The surface this binder covers on recombination protein RecR, a bacterial DNA repair protein, is a patchwork of helices and loops where nonpolar side chains lie among acidic ones. The binder is a 63-residue minibinder that lays two helices across it.

The target sequence, which may be a single domain of RecR: MTDQADCINCNDPSRKMNIICVVETQQDVFYVEKSGYRGIYHVLDGLVSPLDGIGEDDLNINNLLNRLISVDEVILALPFSVEGEATSYLIKDKIKQFNVKISRPAKGLPAGIGIEYVDKFTLQNSFDERVEIDD

The starting binder: SIELKIILSSLKTYLKQYANLVKEYEEAKKKDKEKAKEILQEIKENRKEYKKEFKLFEEKASQ

Predicted complex (target, then binder):
């Protein structure tokens, strides 16, 4: 499972190969790239959704687990939604056994929250999420 | 405000409950389809309660 064709940016010598950013879609790679992130990516191509009939076995999770042997940190950059939270929880539970550092970028609150309050809660939530990385 | 913080805490609780129910559902699908159907119903109810609480948050935040 070390085919270079499966590793986005593996031919870029400036990339950190020991940090993986997990995203939902290929389009998310472009968004995360704009943040200055210089590690490698893992694209799930979906989120777990029991109501839509999408289970963990339908997602690219097992390939992620196979990639963790040489990885020190996993960044979970999945949407802040019910499905994104559930998928993140499942992945965290599965990767705990690998003794990798787990982190998340700052996430906003669910859509529809007032602009002023969203800013305050976003800052607190970002701080809370960073504290929970070592869990 | 304190009211909004309490509501946000409730919303976070519903999200955590949903994630745990999804984990139980994924496990039950492999062993016991009747239990999986029961868990799926709990998931539907959790989503319904989350939407009610989120609507309350929107109303309070617009004040």
């Amino acid at each position: 499972m070390t085919d270079q064709a499966d590793c986005i940016n593996c031919n870029d010598p400036s990339r950190k190969m020991n940090i993986i950013c997990v995203v939902e879609t290929q389009q998310d790679v472009f968004y995360v790239e704009k943040s200055g992130y210089r590690g490698i990516y893992h694209v799930l191509d979906g989120l777990v959704s029991p109501l839509d009939g999408i289970g963990e076995d339908d997602l690219n999770i097992n390939n992620l687990l196979n990639r963790l042997i040489s990885v020190d940190e996993v960044i979970l950059a999945l949407p802040f939604s019910v499905e994104g939270e559930a998928t993140s929880y499942l992945i965290k539970d599965k990767i705990k056994q690998f003794n990798v550092k787990i982190s998340r970028p700052a996430k906003g609150l669910p859509a529809g929250i007032g602009i002023e309050y969203v800013d305050k809660f976003t800052l607190q939530n970002s701080f809370d999420e960073r504290v929970e990385i070592d869990d | 405000s304190i009211e909004l913080k309490i509501i946000l805490s409730s919303l976070k609780t519903y999200l955590k409950q949903y994630a745990n129910l999804v984990k139980e559902y994924e496990e039950a699908k492999k062993k016991d389809k009747e239990k999986a159907k029961e868990i799926l119903q709990e998931i539907k109810e959790n989503r319904k309660e989350y939407k009610k609480e989120f609507k309350l948050f929107e109303e309070k935040a617009s004040q």

Every structure and every effect on binding described here is computed, and none is measured. Each step makes one or more swaps in the incumbent, the best binder so far, and those swaps carry forward only if the variant takes its place.

Do you expect Leu8→Tyr with Glu26→Lys to push the binder's predicted affinity up or down?

Down, and by a lot. In the incumbent's first helix, Leu8 rests on the target's Phe121, while Glu26 lies against target Gly55 and Glu56 and hydrogen-bonds to the latter's backbone. A lysine might seem a better neighbour for that acid, yet the variant has no reliable placement on RecR. Neither swap can be blamed alone.

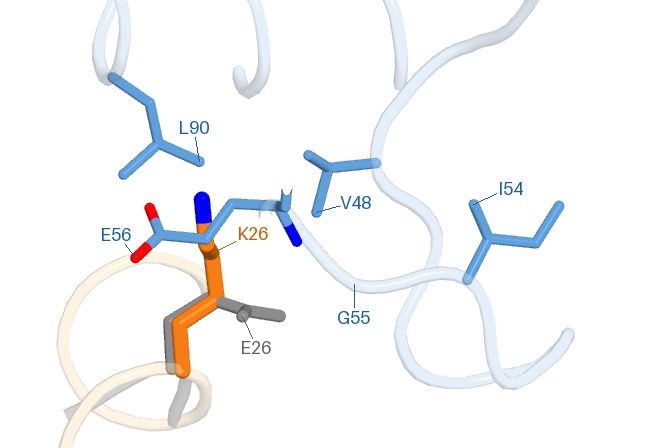
Glu26→Lys overlaid on the incumbent's pose, with the old side chain in gray, the new one in orange, and target residues including Gly55 and Glu56 in blue. Only one of the repeated predictions is pictured each time, with dashes for its possible hydrogen bonds; a bond that most other predictions lack is treated as absent in the text.

Is Lys23→His predicted to gain affinity?

No, predicted affinity is about unchanged. The first-helix lysine touches target Tyr89 and Leu90 and forms a salt bridge with Asp93. Histidine reaches the same residues and hydrogen-bonds to Asp93, so one polar link plausibly stands in for another. The incumbent keeps Lys23.

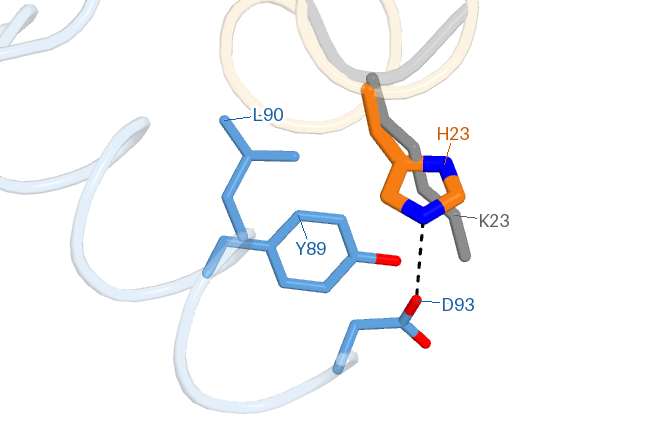
Lys23→His beside target Tyr89, Leu90 and Asp93.

What is the verdict on Leu15→Lys with Glu58→Tyr?

Strongly detrimental, in the prediction. Binder Leu15, on the first helix, sits against target Val82, whereas Glu58, on the second, has no lasting partner. The variant cannot be placed with confidence. Putting a charge against a nonpolar valine could be the cost, though this step does not separate the swaps.

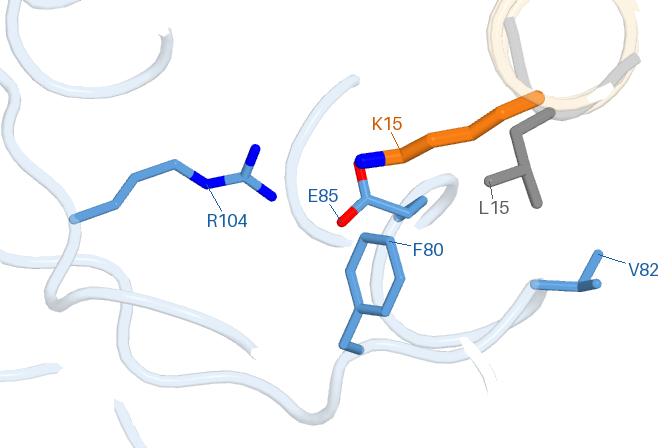
Lys replacing Leu15, overlaid on the incumbent's pose near target Phe80, Val82 and Glu85.

Does the variant with Leu8→Met and Tyr18→Met outperform the incumbent in modelled binding?

No, it underperforms. On the first helix, Met8 gives up leucine's contact with target Phe121, and Met18 keeps target Val82 but loses Ala86. Binder Ala19 also leaves target Ala86, and binder Lys23 stops leaning on target Tyr89 and Leu90. Flexible methionines may support this face less well than the shapes they replace.

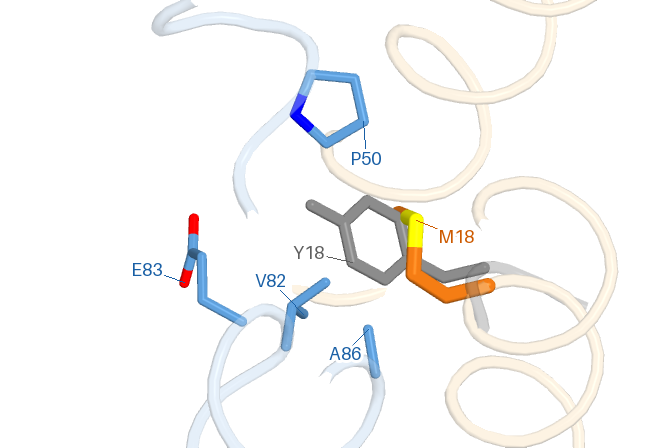
Tyr18→Met among target Pro50, Val82, Glu83 and Ala86.

Which way would you say Glu26→Gln moves the computed affinity?

Down. Glutamine is close to glutamate in size and removes a negative charge near target Glu56, which sounds helpful. Yet where binder Glu26 has a backbone hydrogen bond to that residue, the variant finds no dependable binding arrangement. The contacts do not explain why the acid is preferred.

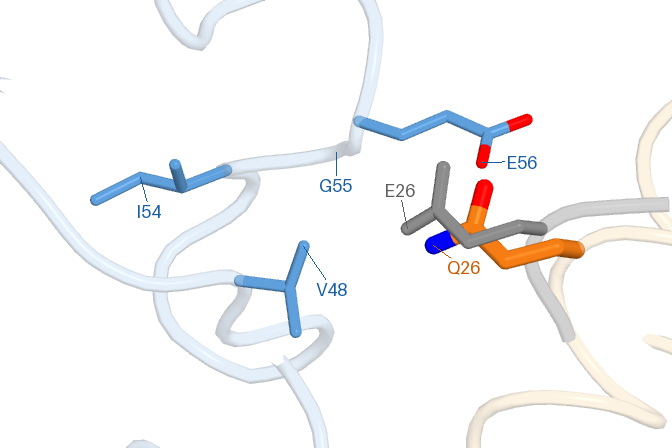
Glu26→Gln near target Ile54, Gly55 and Glu56.

Do Leu8→Arg and Glu26→Arg bring a predicted gain in affinity?

No, they sharply reduce it. One arginine replaces the leucine touching target Phe121, the other replaces the glutamate beside target Glu56, and the binder's position becomes uncertain. Their shares of the loss are unknown, but offering Glu56 an opposite charge again brings no visible reward.

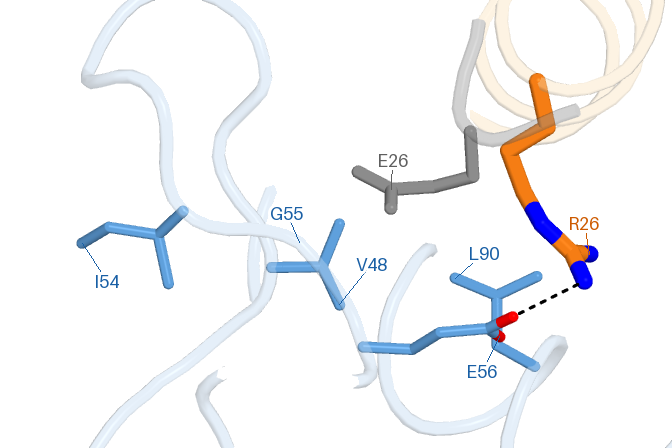
Glu26→Arg with target Val48, Gly55, Glu56 and Leu90.

How does the prediction judge Tyr18→Phe with Phe57→Trp?

As highly detrimental. Binder Tyr18 covers target Val82 and Ala86, and Phe57, on the binder's second helix, meets target Ile113 and Tyr117. Both positions stay aromatic, but no trustworthy complex emerges. The missing hydroxyl, the bulkier ring or both could be responsible.

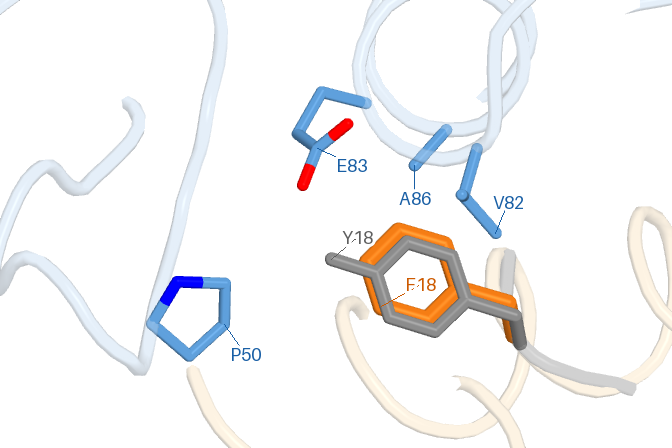
Tyr18→Phe beside target Pro50, Val82, Glu83 and Ala86.

Is the Tyr50→Phe variant expected to bind better than the incumbent?

No, they perform alike. Tyr50, on the second helix, has no consistent contact with RecR, while phenylalanine reaches target Val82. Dropping the hydroxyl suits a nonpolar neighbour, but the new contact makes no clear difference here, and the starting design remains the incumbent.

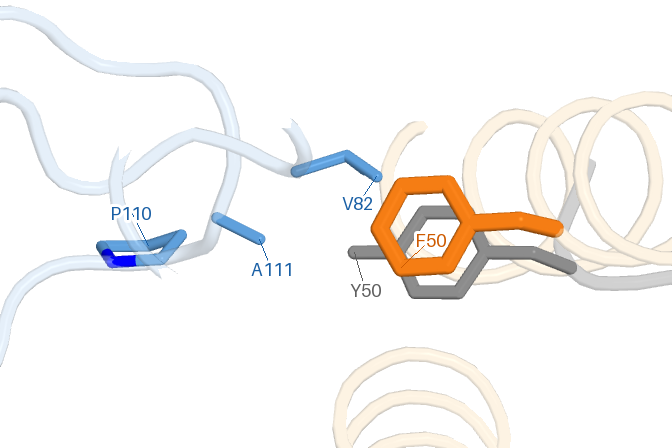
Tyr50→Phe near target Val82, Pro110 and Ala111.

In your view, do Tyr25→Met and Phe57→Trp raise or lower predicted affinity?

They lower it. The binder loses the first-helix ring that lies on target Pro50 and enlarges the ring beside target Ile113 and Tyr117, leaving its placement in doubt. Both variants carrying Trp57 have fared poorly, which casts suspicion on its bulk, although neither tests it alone.

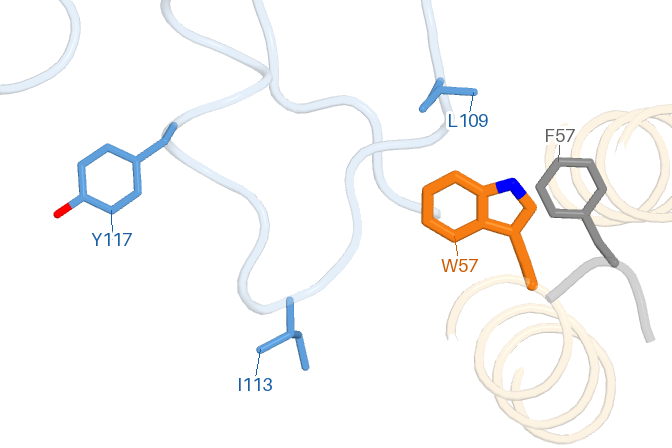
Phe57→Trp with target Leu109, Ile113 and Tyr117.

Is Tyr25→Phe an affinity-raising swap in the model?

No, computed affinity stays about level. Either ring lies against target Pro50, which suggests that the flat aromatic face does the work and the hydroxyl adds little. The incumbent retains Tyr25.

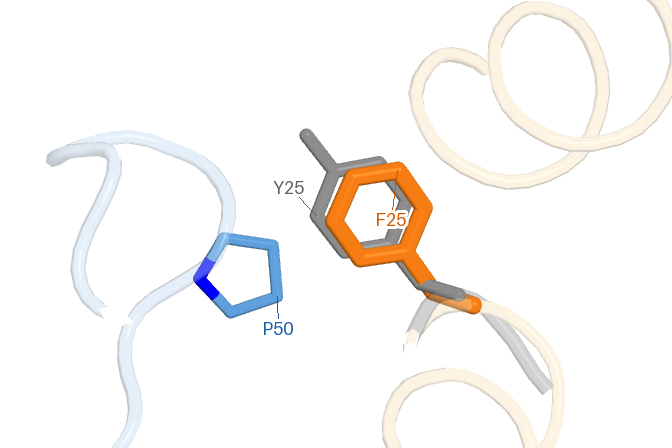
Tyr25→Phe beside target Pro50.

What is the verdict on Ile43→Leu with Glu58→Tyr?

Beneficial for predicted binding, and both second-helix swaps enter the incumbent. Leu43 touches target Pro50 and Leu51 just as isoleucine does, while Tyr58 reaches target Tyr117 from a previously idle position. Elsewhere, binder Leu15 gains target Phe80, binder Lys23 slips off target Tyr89 and Leu90, and binder Leu40 leaves target Leu51. The added aromatic contact is an attractive explanation, but the different branching at position 43 may also help seat the helices.

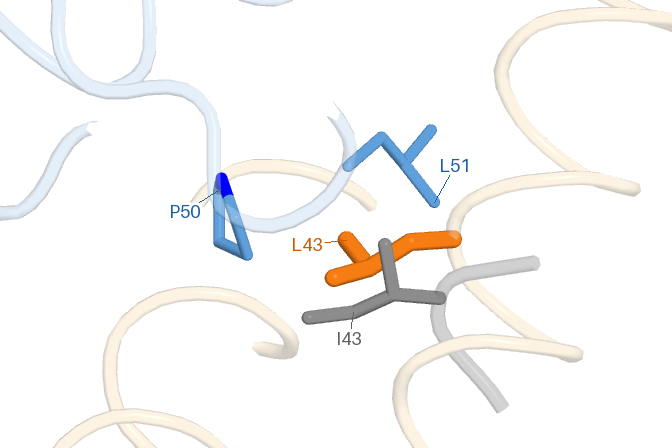
Ile43→Leu against target Pro50 and Leu51.

Does Leu15→Ala beat the incumbent in computed binding?

No, the two are about even, and Leu15 stays. Leucine spans target Phe80, Ser81, Val82 and Glu85, of which alanine keeps only Glu85. The binder shifts, however: its Lys16 meets target Tyr89, its Lys23 meets Leu90, and its Val22 trades Ala86 for Val48. These new contacts may make up for the smaller side chain.

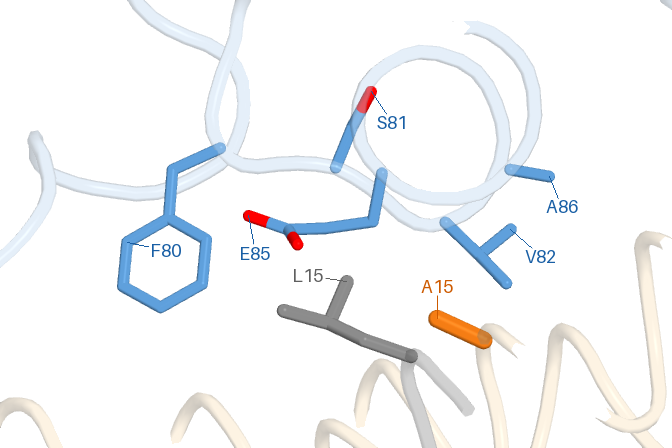
Leu15→Ala among target Phe80, Ser81, Val82 and Glu85.

Would you guess that Tyr25→His sends modelled affinity up or down?

Down. Histidine still sits on target Pro50, so no lost contact accounts for the drop. Since phenylalanine is tolerated here, a reasonable inference is that the proline prefers a larger, less polar ring than histidine offers.

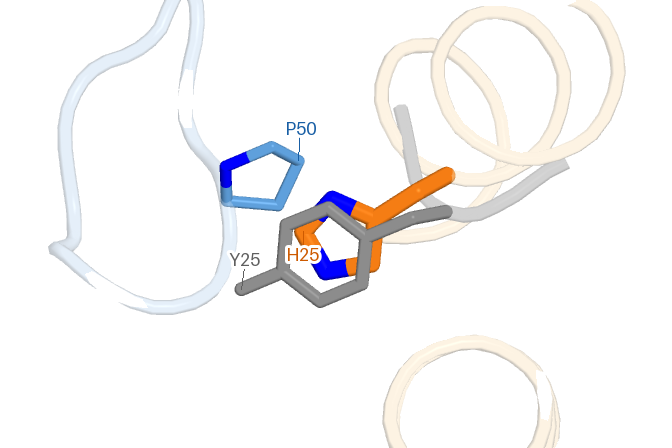
Tyr25→His beside target Pro50.

Are Leu15→Ile and Tyr58→Glu expected to improve affinity?

No, they are predicted to reduce it. Ile15 keeps leucine's target partners, Phe80, Ser81, Val82 and Glu85, while the return to Glu58 removes the contact with target Tyr117. That fits a useful role for the binder's tyrosine, though isoleucine, which branches near the backbone and favors helices less than leucine, may share the blame.

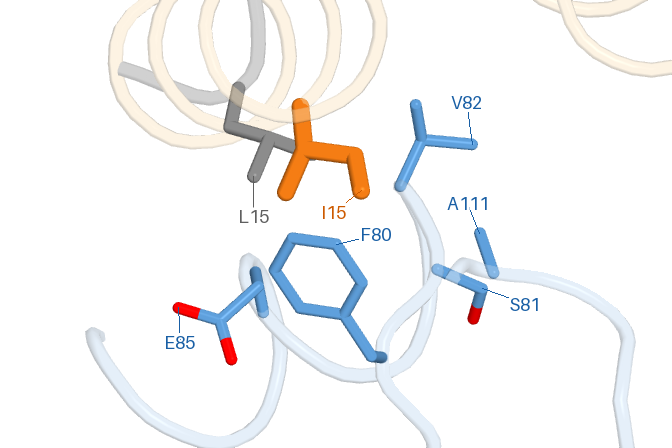
Leu15→Ile with target Phe80, Ser81, Val82 and Glu85.

What is the computed verdict on Phe57→Tyr with Ser62→Ala?

Neutral, so neither is kept. In this incumbent, both positions near the end of the second helix lack a persistent target contact, and their replacements do too, which may be why little changes. The salt bridge from binder Lys23 to target Asp93 disappears without evident cost.

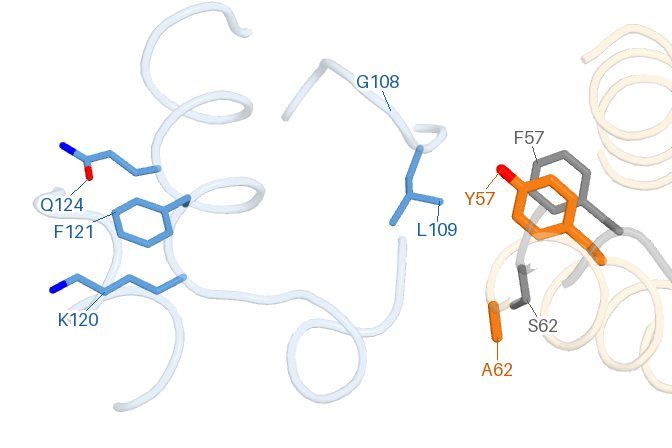
Phe57→Tyr and Ser62→Ala with target Leu109, Lys120, Phe121 and Gln124.

Does the Arg47→Lys variant outperform the incumbent in predicted binding?

Yes, it does, and it becomes the incumbent. This second-helix position keeps its contact with target Val82 and its salt bridge to Glu83 while letting go of Leu51. Binder Leu8 also picks up target Phe80. With the charge conserved, the gain may come from the slimmer lysine fitting more easily between the proteins.

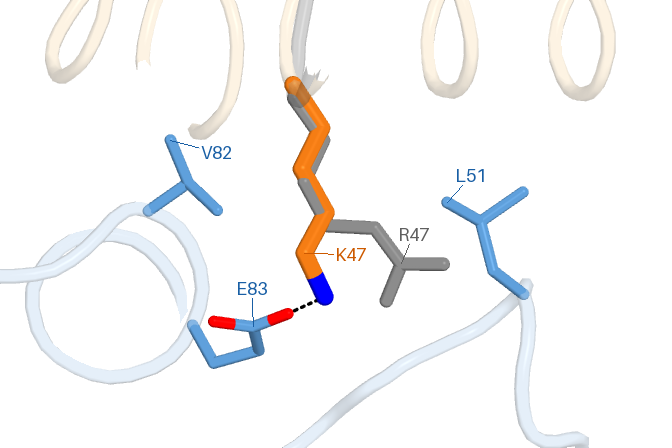
Arg47→Lys near target Leu51, Val82 and Glu83, with the earlier binder overlaid on the new pose.

Which direction do you think predicted affinity takes with Val22→Trp and Lys44→Gly?

Steeply down. Val22, on the first helix, touches target Pro50 and Ala86, and tryptophan adds Val48 and Leu90. Binder position 44 only grazes target Leu51 either way. The binder's Lys47 and Leu40 gain contacts too, but its Ala19 loses target Ala86 and its Leu43 loses target Leu51. The large ring may disturb a close fit, or glycine may weaken the second helix. Either way, touching more of the target does not ensure a better design.

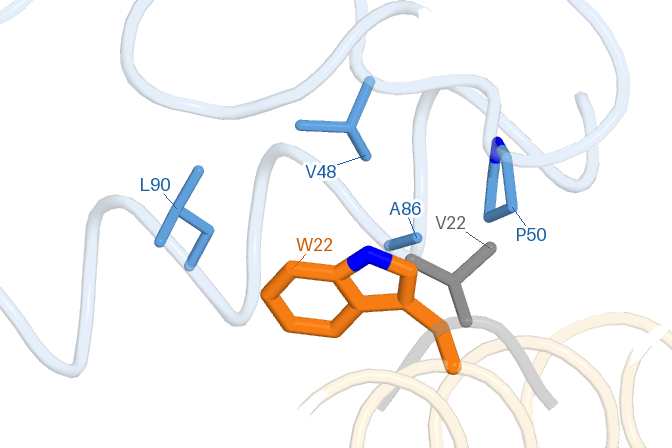
Val22→Trp among target Val48, Pro50, Ala86 and Leu90.

Do Ala19→Val and Tyr50→Phe yield a gain in modelled affinity?

Yes, it improves, and both swaps carry forward. Val19 presents more nonpolar surface from the first helix to the target residues that alanine meets, Glu85, Ala86 and Tyr89. Binder Tyr50 by now touches target Ser81 and Val82 and hydrogen-bonds to the backbone of Phe80, and phenylalanine exchanges that bond for packing against Phe80. Binder Lys23 gains a hydrogen bond to target Tyr89 and binder Lys47 settles against Glu83, while the binder's Val22 leaves target Ala86 and its Glu26 no longer sits near Glu56. Tyr50→Phe alone is neutral in the starting design, but its surroundings have changed, so valine cannot take sole credit.

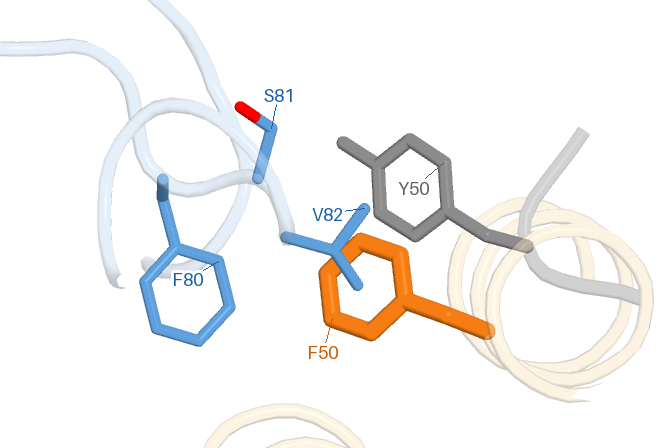
Tyr50→Phe beside target Phe80, Ser81 and Val82.

What is the verdict on Lys23→His with Lys30→Asn?

Neutral for predicted binding, so the incumbent stands. His23 loses the lysine's hydrogen bond and packing with target Tyr89, and position 30, further along the first helix, has no regular partner before or after. Binder Phe54 also parts from target Gly112. These contacts appear dispensable in this setting.

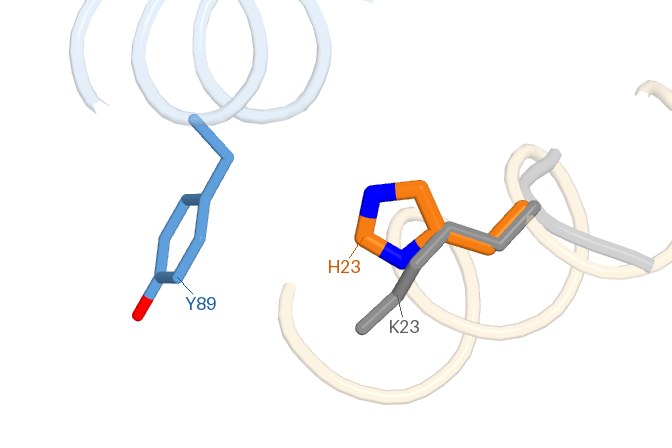
Lys23→His near target Tyr89.

Which design comes out best overall?

It is the one carrying Ala19→Val, Ile43→Leu, Arg47→Lys, Tyr50→Phe and Glu58→Tyr. It is predicted to bind far better than the starting design, and its interface is modelled with confidence.

Its sequence: SIELKIILSSLKTYLKQYVNLVKEYEEAKKKDKEKAKEILQELKENKKEFKKEFKLFYEKASQ

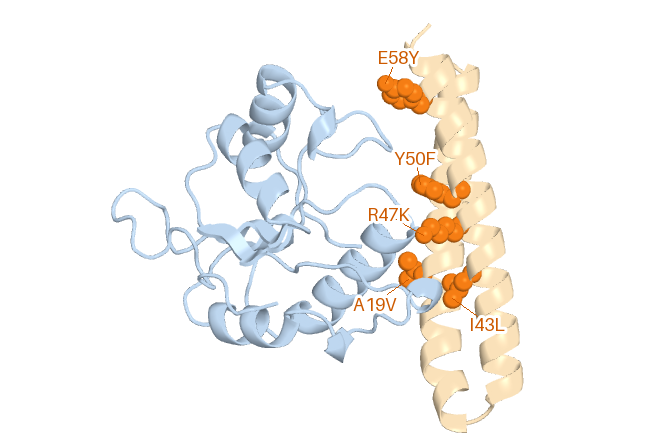
The whole final complex, with RecR in pale blue, the binder in pale orange, and the side chains that differ from the start as orange spheres.

What does this target want from a binder?

The predictions favor a mostly nonpolar face spread over both helices. Its centre covers the target from Phe80 to Tyr89, using binder Leu11, Leu15, Tyr18, Val19 and Phe50. Medium aliphatic side chains and aromatic rings suit this patch, although alanine is tolerated at position 15 with a shift in pose. Beside them, binder position 47 supplies a positive charge to target Glu83, with lysine favored over arginine.

The target's Pro50 and Leu51 form another patch, covered by binder Val22, Tyr25, Leu40, Leu43 and Lys44. Position 25 does about equally well with tyrosine or phenylalanine and worse with histidine. The target loop from Ala111 to Ile113 takes the binder's aromatic Phe54, Phe57 and Tyr58, the last resting on Ile113 in the final complex. Binder position 23 is more forgiving, since histidine serves about as well as lysine.

The predictions discourage replacing binder Glu26, even though it has no steady contact in the final complex: glutamine alone does worse, and both variants with a positive charge there do far worse. Other warnings come only from paired swaps and are less certain. They include lysine at binder position 15, tryptophan at 22 or 57, glycine at 44, and replacements for Leu8 or Tyr18. Overall, the favored design refines the shapes of side chains already at the interface, keeps the salt bridge to target Glu83, and adds an aromatic ring at the edge.